# Side-chain changes in a minibinder against an S24 family peptidase

The starting design was a 69-residue minibinder whose two helices lay against strands and neighbouring loops of an S24 family peptidase from Negativicutes, reaching one of its helices as well.

Target: MKRMDELMGRQMKPEPKNGFAVPVLGRISADIPIDAIQEVEGWEELPKAMADKGEFFALKVKGDSMSPTIIDGSVVIVRKQNSVENKEIAVVQINSDEEATIKRIQKQEHGLTLIGDNALVYPPHYYSEEQVRSLPVRILGKVVEARKML

Starting design: PPSEAEVRALQRRAPRRFREYEEILRRAGGRRTPEVRRAYAIFLVALARYLRALREWGEAERRARRRRQ

Backbone model:
């Protein structure tokens, strides 16, 4: 007989063995601190060795703009930070939208370009320094891991 | 800084508050009544306390690791 509280590999209850739980967020706003979370859709476990390297949250990926690198339905682990290096994948919020986007970042001399790894779905989109400030375009964190849900 | 044990105690409290919220939401038939909203706010406080403690614990661990290097 299956125990009812073991329905999925990613249960809502944290396991205290050697890891720490981080929330899977439904919505993110740059105007509201990440620790003032509006919707929690589940939990992901991080190894203790990863958890002590920064502040983390998770997001469920919707869409194919980063395919095949990150596929629809994956859960990404995000380290909270304000910037990323060239070619790194970031969680980006544009114009304070409640739905953040996940894109590869190319820094430019006077702006930045958001790159979908699936260019047919999301061709490169350039944002000038002025647009980054005024929209705004905010980097909320770096994607450090993608986990495929089965 | 909080100890690992303190972080884990807070880690257990947040899911407990979430389950309480879910029960209240179920009783309300999925409607976001004032009681439902209050239960969710209580959960968010517990979650924020856990995440703050986890952050502070992680910062202290990084400082200690650097001193050992």
């Amino acid at each position: 007989m299956k125990r009812m509280d073991e329905l999925m590999g990613r249960q809502m209850k944290p396991e205290p063995k050697n890891g720490f739980a981080v929330p899977v967020l439904g919505r993110i706003s740059a105007d509201i601190p990440i620790d003032a979370i509006q919707e929690v859709e589940g939990w992901e476990e991080l190894p203790k060795a990863m958890a002590d390297k920064g502040e983390f949250f998770a997001l469920k990926v919707k869409g194919d703009s980063m395919s095949p690198t990150i596929i629809d339905g994956s859960v990404v682990i995000v380290r909270k930070q304000n910037s990323v290096e060239n070619k790194e994948i970031a969680v980006v919020q544009i114009n304070s939208d409640e739905e953040a986007t996940i894109k590869r970042i190319q820094k430019q001399e006077h702006g930045l370009t958001l790159i979908g790894d699936n260019a047919l779905v999301y061709p490169p989109h350039y944002y000038s320094e002025e647009q980054v400030r005024s929209l705004p375009v905010r980097i909320l964190g770096k994607v450090v891991e993608a986990r495929k849900m089965l | 800084p909080p100890s690992e044990a303190e972080v884990r105690a807070l880690q257990r409290r947040a899911p407990r508050r979430f389950r309480e919220y879910e029960e209240i939401l179920r009783r309300a038939g999925g409607r976001r009544t004032p009681e439902v909203r209050r239960a969710y706010a209580i959960f968010l406080v517990a979650l924020a306390r856990y995440l703050r403690a986890l952050r502070e614990w992680g910062e202290a661990e990084r400082r200690a690791r650097r001193r050992r290097q």

On the binder's first helix, V7 and R8 rested on target F20, and E4 formed a salt bridge with target K48. From the second, F43 and L47 covered target W43, while L54 and W57 closed around target F20. Binder Q11 and Y50 both hydrogen-bonded to the backbone of target A21.

All structures and binding outcomes here come from computation, not measurement. Each design was made from the running best, initially the starting design, and compared with it. Changes always refer to binder residues.

## Design 1: L44F, A48I, Y50R

In the second helix, L44 had grazed target I37, A48 had no regular partner, and Y50 had bonded to target A21. Predicted affinity was far lower, with no reliable pose. Losing the tyrosine or crowding the interface could each have been responsible.

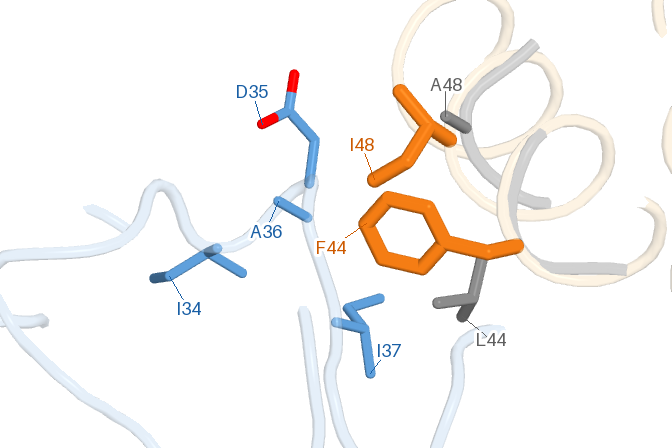
L44F and A48I laid onto the earlier pose near target I34 and I37, with old side chains gray, new ones orange and target residues blue. Dashes in these pictures mark polar contacts in a single prediction; the text follows the consensus of the predictions, so the two can differ.

## Design 2: Q11M, Y40H, R55Y

Q11 had bonded to target A21, Y40 had brushed target Q38 to V40, and R55 had paired with target E55. Predicted affinity was essentially unchanged. M11 lay against target E15, P16, F20 and A21, H40 grazed target Q38, and Y55 stayed against target E55. The added packing may have offset the lost polar interactions.

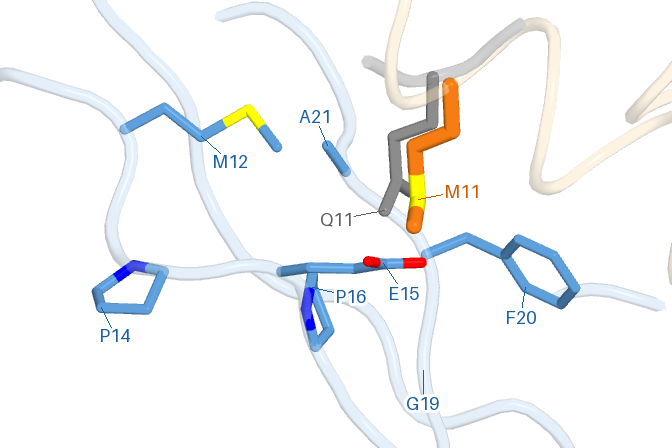
Q11M beside target E15, P16, F20 and A21.

## Design 3: V7Q, F18L, L44I

V7 had rested on target F20 and F18 on target M12, while L44 had skimmed target I37. The variant had much lower predicted affinity and could not be placed with confidence. Polar glutamine may have been a poor replacement for valine against an aromatic ring.

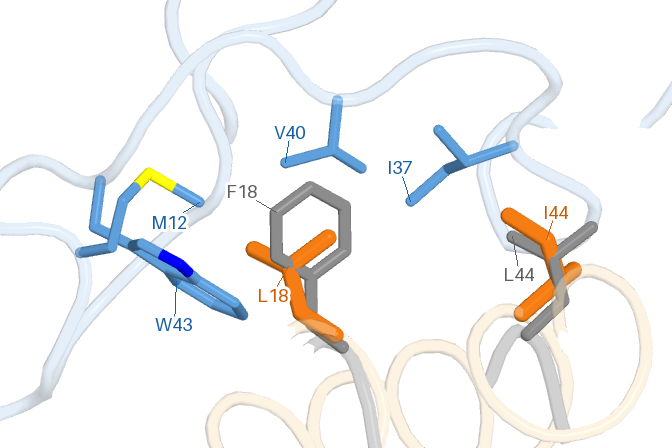
L44I and F18L laid onto the earlier pose near target M12, I37, V40 and W43.

## Design 4: E4D, R52E, E61D

E4 had touched target F20 and paired with target K48. R52 had no lasting contact, and E61 had sat near the like-charged target D52. Predicted affinity fell steeply, leaving no dependable pose. The shorter aspartate may not have reached the target lysine, though the charge reversal at 52 could also have mattered.

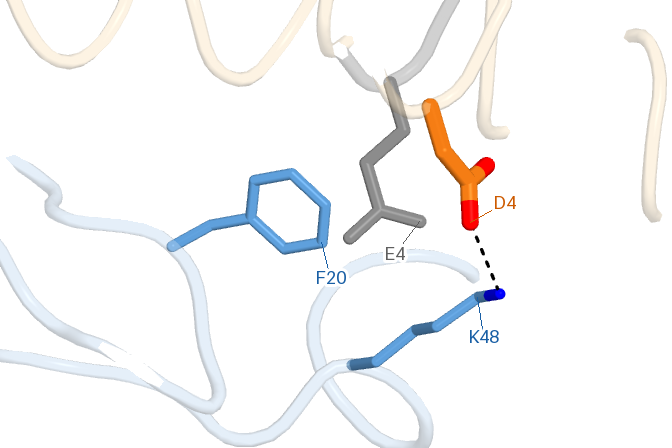
E4D beside target F20 and K48.

## Design 5: R19A, Y21W, A60G

Neither R19 and Y21 in the first helix nor A60 in the second had touched the target consistently. Predicted affinity was higher, and all three changes were carried into a new running best. W21 just reached target L7, while binder R55 lost its salt bridge and binder R62 its packing on target D52. These contacts did not explain the gain.

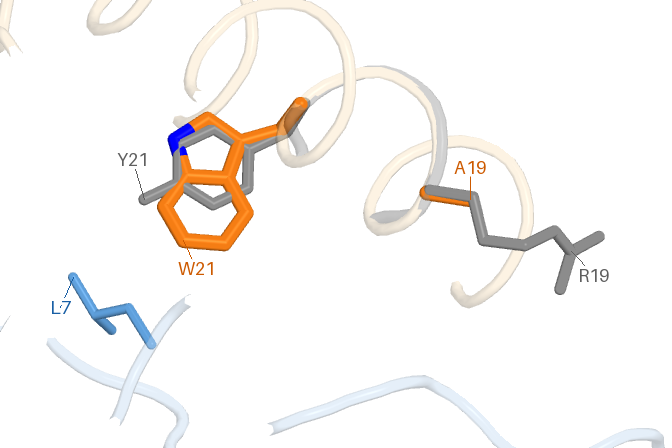
R19A and Y21W near target L7, with the old binder laid onto the new pose.

## Design 6: Q11Y, A48E, Y50V

In the running best, Q11 and Y50 both bonded to target A21, and A48 lay against target I34. Affinity was predicted to be far lower, and no convincing pose emerged. Replacing both hydrogen-bonding residues while putting a charge beside a target isoleucine was plausibly too disruptive.

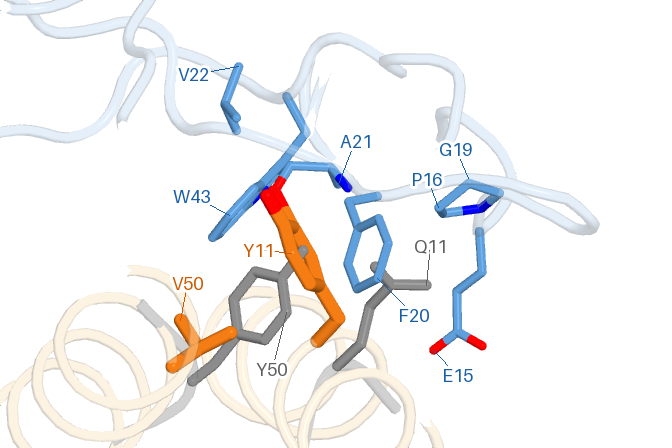
Q11Y and Y50V around target F20, A21 and W43.

## Design 7: P15K, E22Q, R38I

P15 had sat on target M12, E22 had brushed target L7 and Q11, and R38 had no regular partner. Predicted affinity dropped sharply. The binder adopted a different pose, with I38 against target F57, K80 and L140, K15 grazing target M4, and Q22 free. The new hydrophobic side chain may have favored a competing site.

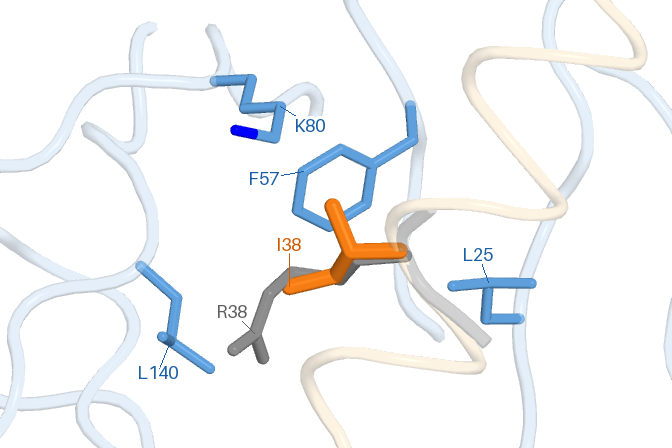
R38I near target F57, K80 and L140, with the old binder laid onto the new pose.

## Design 8: E22D, L25M, Y50H

E22 and L25 had only skimmed the target around L7, whereas Y50 had packed and bonded at target A21. The result was much lower predicted affinity and no trustworthy pose. Histidine can donate a hydrogen bond, but perhaps lacked the reach of tyrosine.

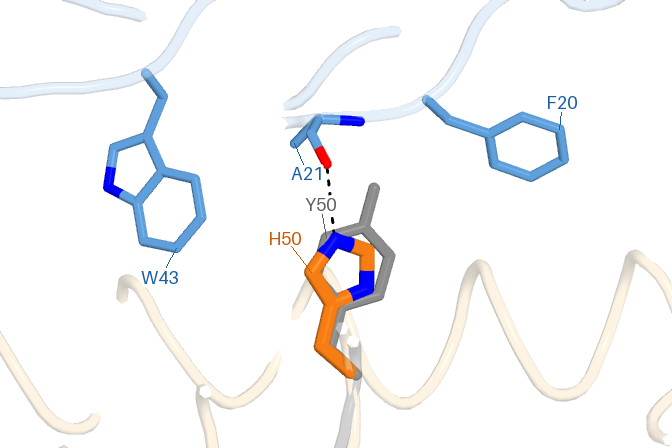
Y50H beside target F20, A21 and W43.

## Design 9: R12P, F43Y, L47F

R12 had formed a salt bridge with target E15, F43 had covered target V40 and W43, and L47 had also rested on that tryptophan. Predicted affinity came out far lower. P12 hardly touched target E15, Y43 left target W43 and bonded to the target V40 backbone, and F47 spread over target P23, V40 and W43. Proline may have distorted the first helix, outweighing the added contacts.

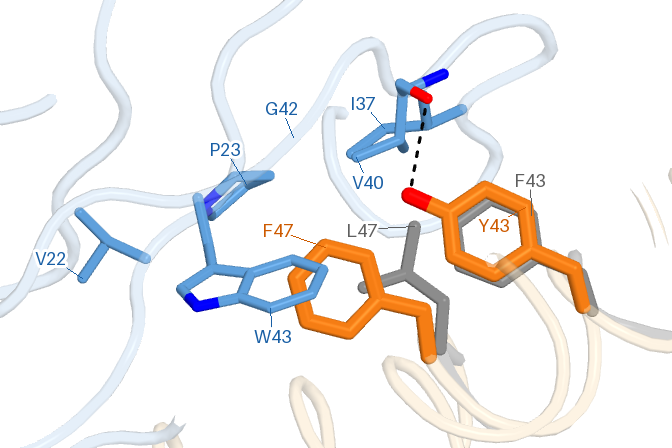
L47F and F43Y against target P23, V40 and W43.

## Design 10: L25A, L47A, L54K

These leucines had, respectively, grazed target L7, covered target W43 and rested on target F20. Predicted affinity was greatly reduced, and the pose became uncertain. Both target rings probably suffered, one losing cover and the other gaining a charged neighbour.

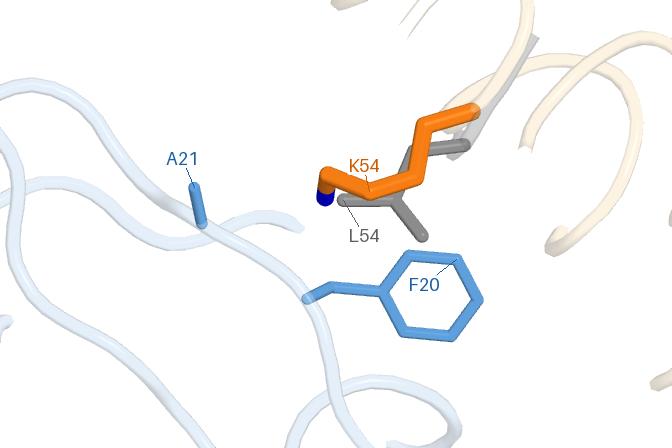
L54K beside target F20 and A21.

## Design 11: G30Q, Y50K, L51V

G30 had sat in the binder's loop without a partner, Y50 at target A21, and L51 on target P23. No reliable pose was found, and predicted affinity was far lower. Lysine offered no ring for packing and valine less reach than leucine, though the loop may also have needed glycine's flexibility.

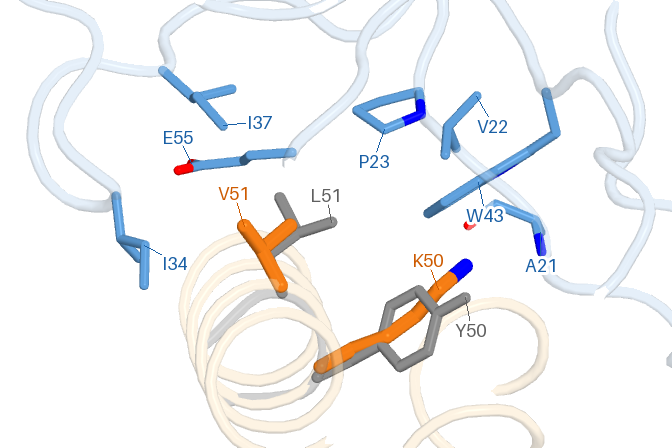
L51V and Y50K laid onto the earlier pose near target A21, P23 and W43.

## Design 12: Q11L, V45A, W57Y

Q11 had contacted target F20 and A21, V45 had no steady partner, and W57 had spanned target F20, K48, A51 and D52. Predicted affinity stayed about level. L11 kept target F20, Y57 kept target F20 and A51, and binder L51 picked up target I34. As in design 2, the hydrogen bond from position 11 appeared dispensable.

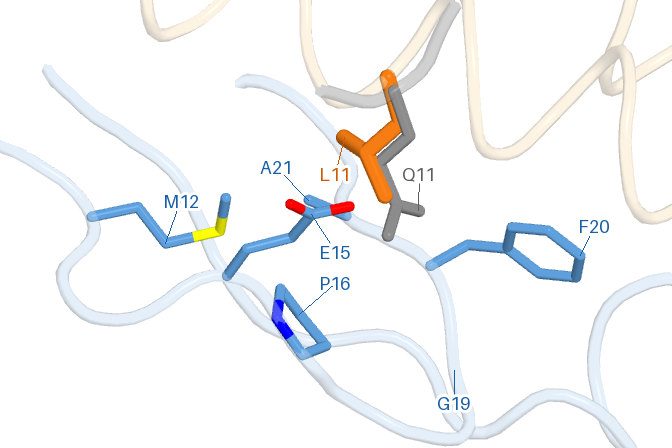
Q11L beside target P16, F20 and A21.

## Design 13: R8E, Q11L, E22K

R8 had lain on target N18 and F20 and bonded to the target G19 backbone. Q11 had bonded to target A21, and E22 had brushed target L7 and Q11. There was a large fall in predicted affinity. E8 lost the backbone bond but paired with target K48, L11 met target P16, F20 and A21, and K22 rested on target L7. Since design 12 tolerated Q11L, suspicion fell on the charge reversals, especially R8E, as glutamate cannot donate to a backbone carbonyl.

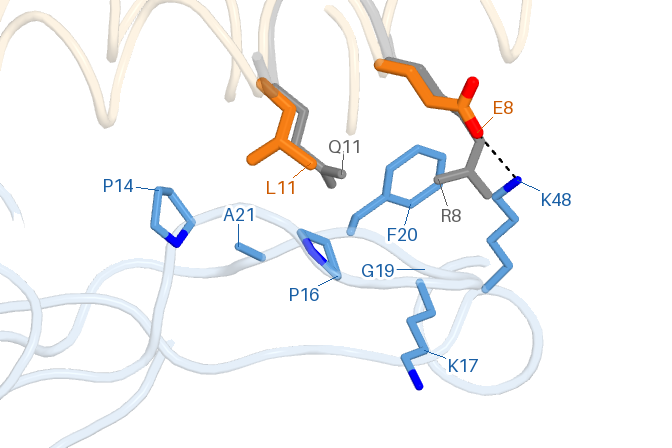
Q11L and R8E near target G19, F20, A21 and K48.

## Design 14: Y40I, L47G, A48G

Y40 had bonded to the target V40 backbone, L47 had covered target W43, and A48 had touched target I34. Predicted affinity was much lower. The pose shifted, with I40 making no steady contact and both glycines only skimming the target around I37. Uncovering the target tryptophan was a likely cause, and adjacent glycines may have loosened the helix.

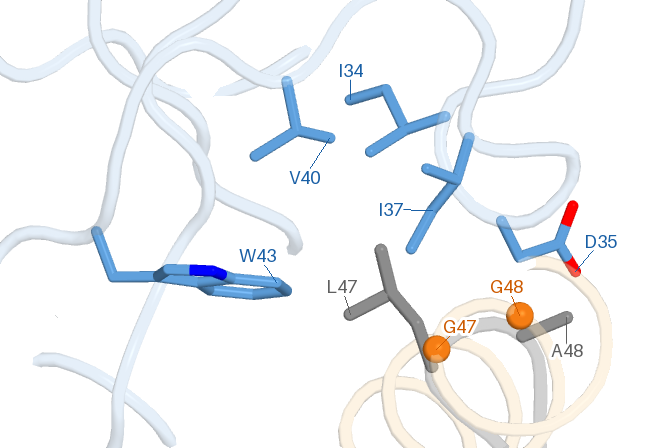
L47G and A48G near target I34, I37 and W43.

## Design 15: E4M, R8K, R65K

E4 had paired with target K48, R8 had bonded to target G19, and R65 had paired with target D52. Predicted affinity declined steeply, with no credible pose. Methionine could not form the salt bridge, and lysine may have poorly mimicked arginine's flat, hydrogen-bonding tip.

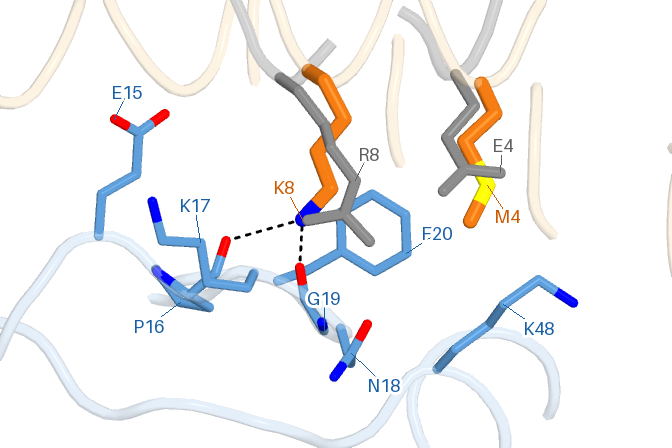
R8K and E4M near target G19, F20 and K48.

## Design 16: F18Y, Y40W, Y50W

F18 had grazed target V40, while Y40 and Y50 had bonded to the target backbone at V40 and A21. The variant had far lower predicted affinity and no settled pose. Aromatic character alone seemed insufficient, perhaps because the tryptophans were bulkier and lacked the hydroxyls.

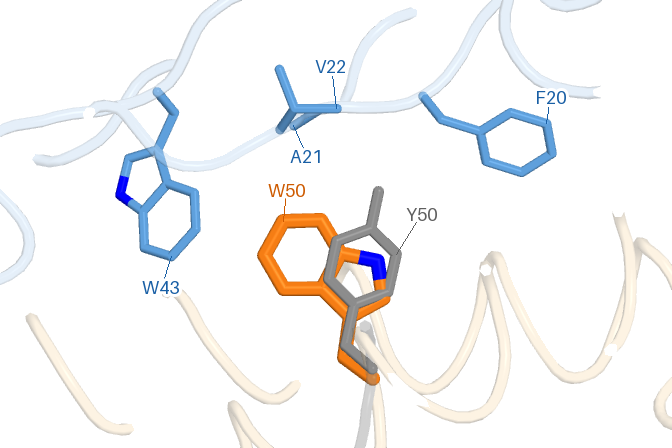
Y50W beside target F20, A21 and W43.

## Design 17: I24A, R52S, W57Y

I24 and R52 had no regular target partners, while W57 had spanned target F20, K48, A51 and D52. Predicted affinity was lower. A24 and S52 stayed free, and Y57 kept only target F20 and A51. Design 12 had tolerated the same trimmed contact, so the other changes may have contributed, possibly through the binder's fold.

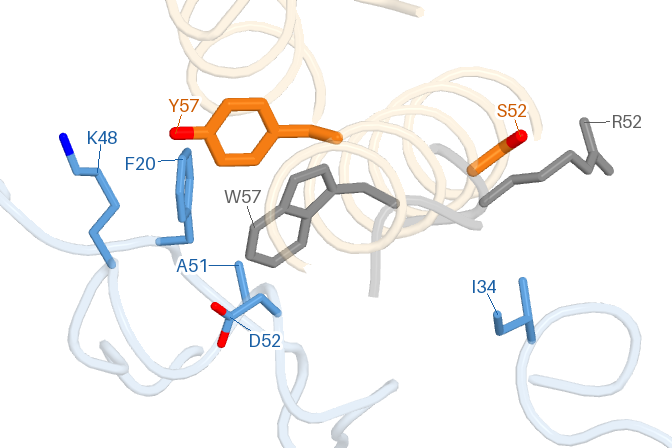
W57Y and R52S near target F20, K48, A51 and D52.

## Design 18: R12Y, F18I, Y50F

R12 had paired with target E15, F18 had brushed target V40, and Y50 had bonded to target A21. This combination lowered predicted affinity. Y12 and I18 lost contact, while F50 still packed on target A21 without the hydrogen bond. Phenylalanine's close match to tyrosine may explain why a pose survived, and either lost polar interaction could have caused the decline.

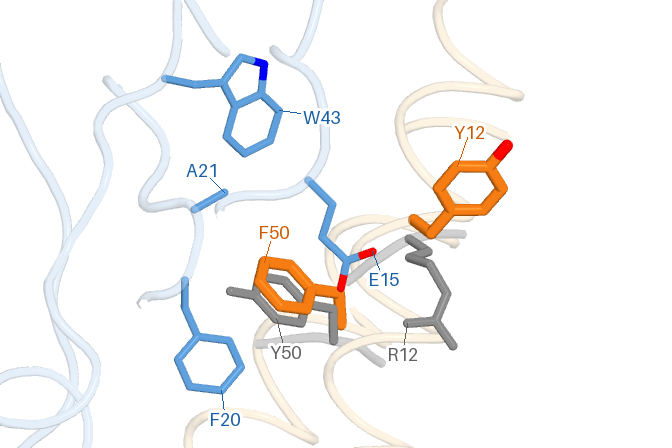
Y50F and R12Y near target E15, F20, A21 and W43.

## Design 19: R13E, P15L, A48G

R13 had no steady partner, P15 had rested on target M12, and A48 on target I34. Predicted affinity was far higher, and the three changes entered the running best. L15 reached target M12, E15 and W43, while E13 stayed free and G48 barely met target I34. Binder F18 now packed on target V40 and W43, and binder R55 regained its salt bridge. Leucine probably extended the hydrophobic cover and suited the helix better than proline, although it was never tested alone.

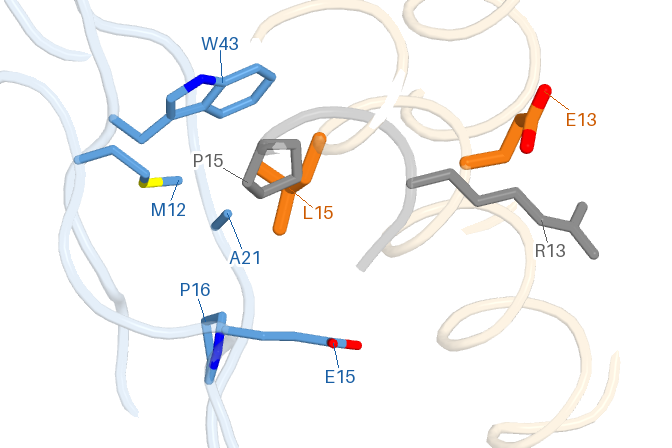
P15L and R13E near target M12, E15 and W43.

## The best design

Design 19 was the best overall, combining R13E, P15L and A48G with the earlier R19A, Y21W and A60G. Its interface was confidently modelled, and its predicted affinity was far higher than the starting design's.

Final sequence: PPSEAEVRALQREALRRFAEWEEILRRAGGRRTPEVRRAYAIFLVALGRYLRALREWGEGERRARRRRQ

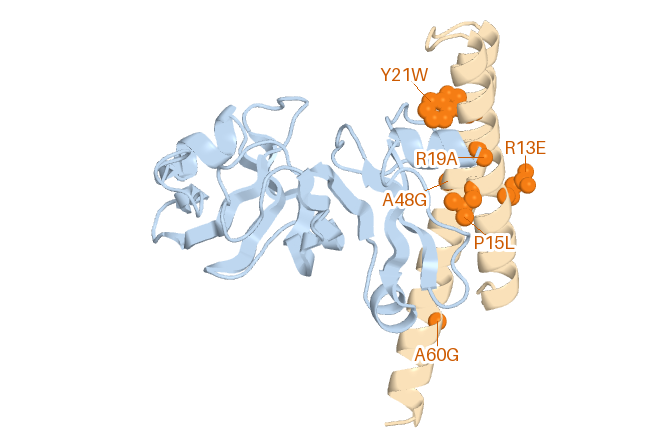
The final complex, with the target pale blue, the binder pale orange and side chains that differ from the start as orange spheres.

## What this target wants from a binder

Because changes came in groups, the preferences at individual positions remain inferences. The predictions favored hydrophobic cover on two target rings: binder V7, L54 and W57 around F20, and binder L15, F18, F43 and L47 around W43. Binder L51 added packing on target P23.

They also favored side chains able to hydrogen-bond to the target backbone, particularly binder Y50 at A21 and binder R8 at G19. Every design replacing either had lower predicted affinity. The best design also kept salt bridges from binder E4, R12, R55 and R65 to target K48, E15, E55 and D52, respectively.

There was some latitude in the binder: methionine or leucine at 11, histidine at 40, and tyrosine at 55 or 57 each appeared in a design with unchanged predicted affinity. The predictions argued against shrinking or enlarging L47, putting polar side chains at 7 or 54, shortening or neutralizing E4, introducing proline at 12, or placing anything larger than alanine at 48.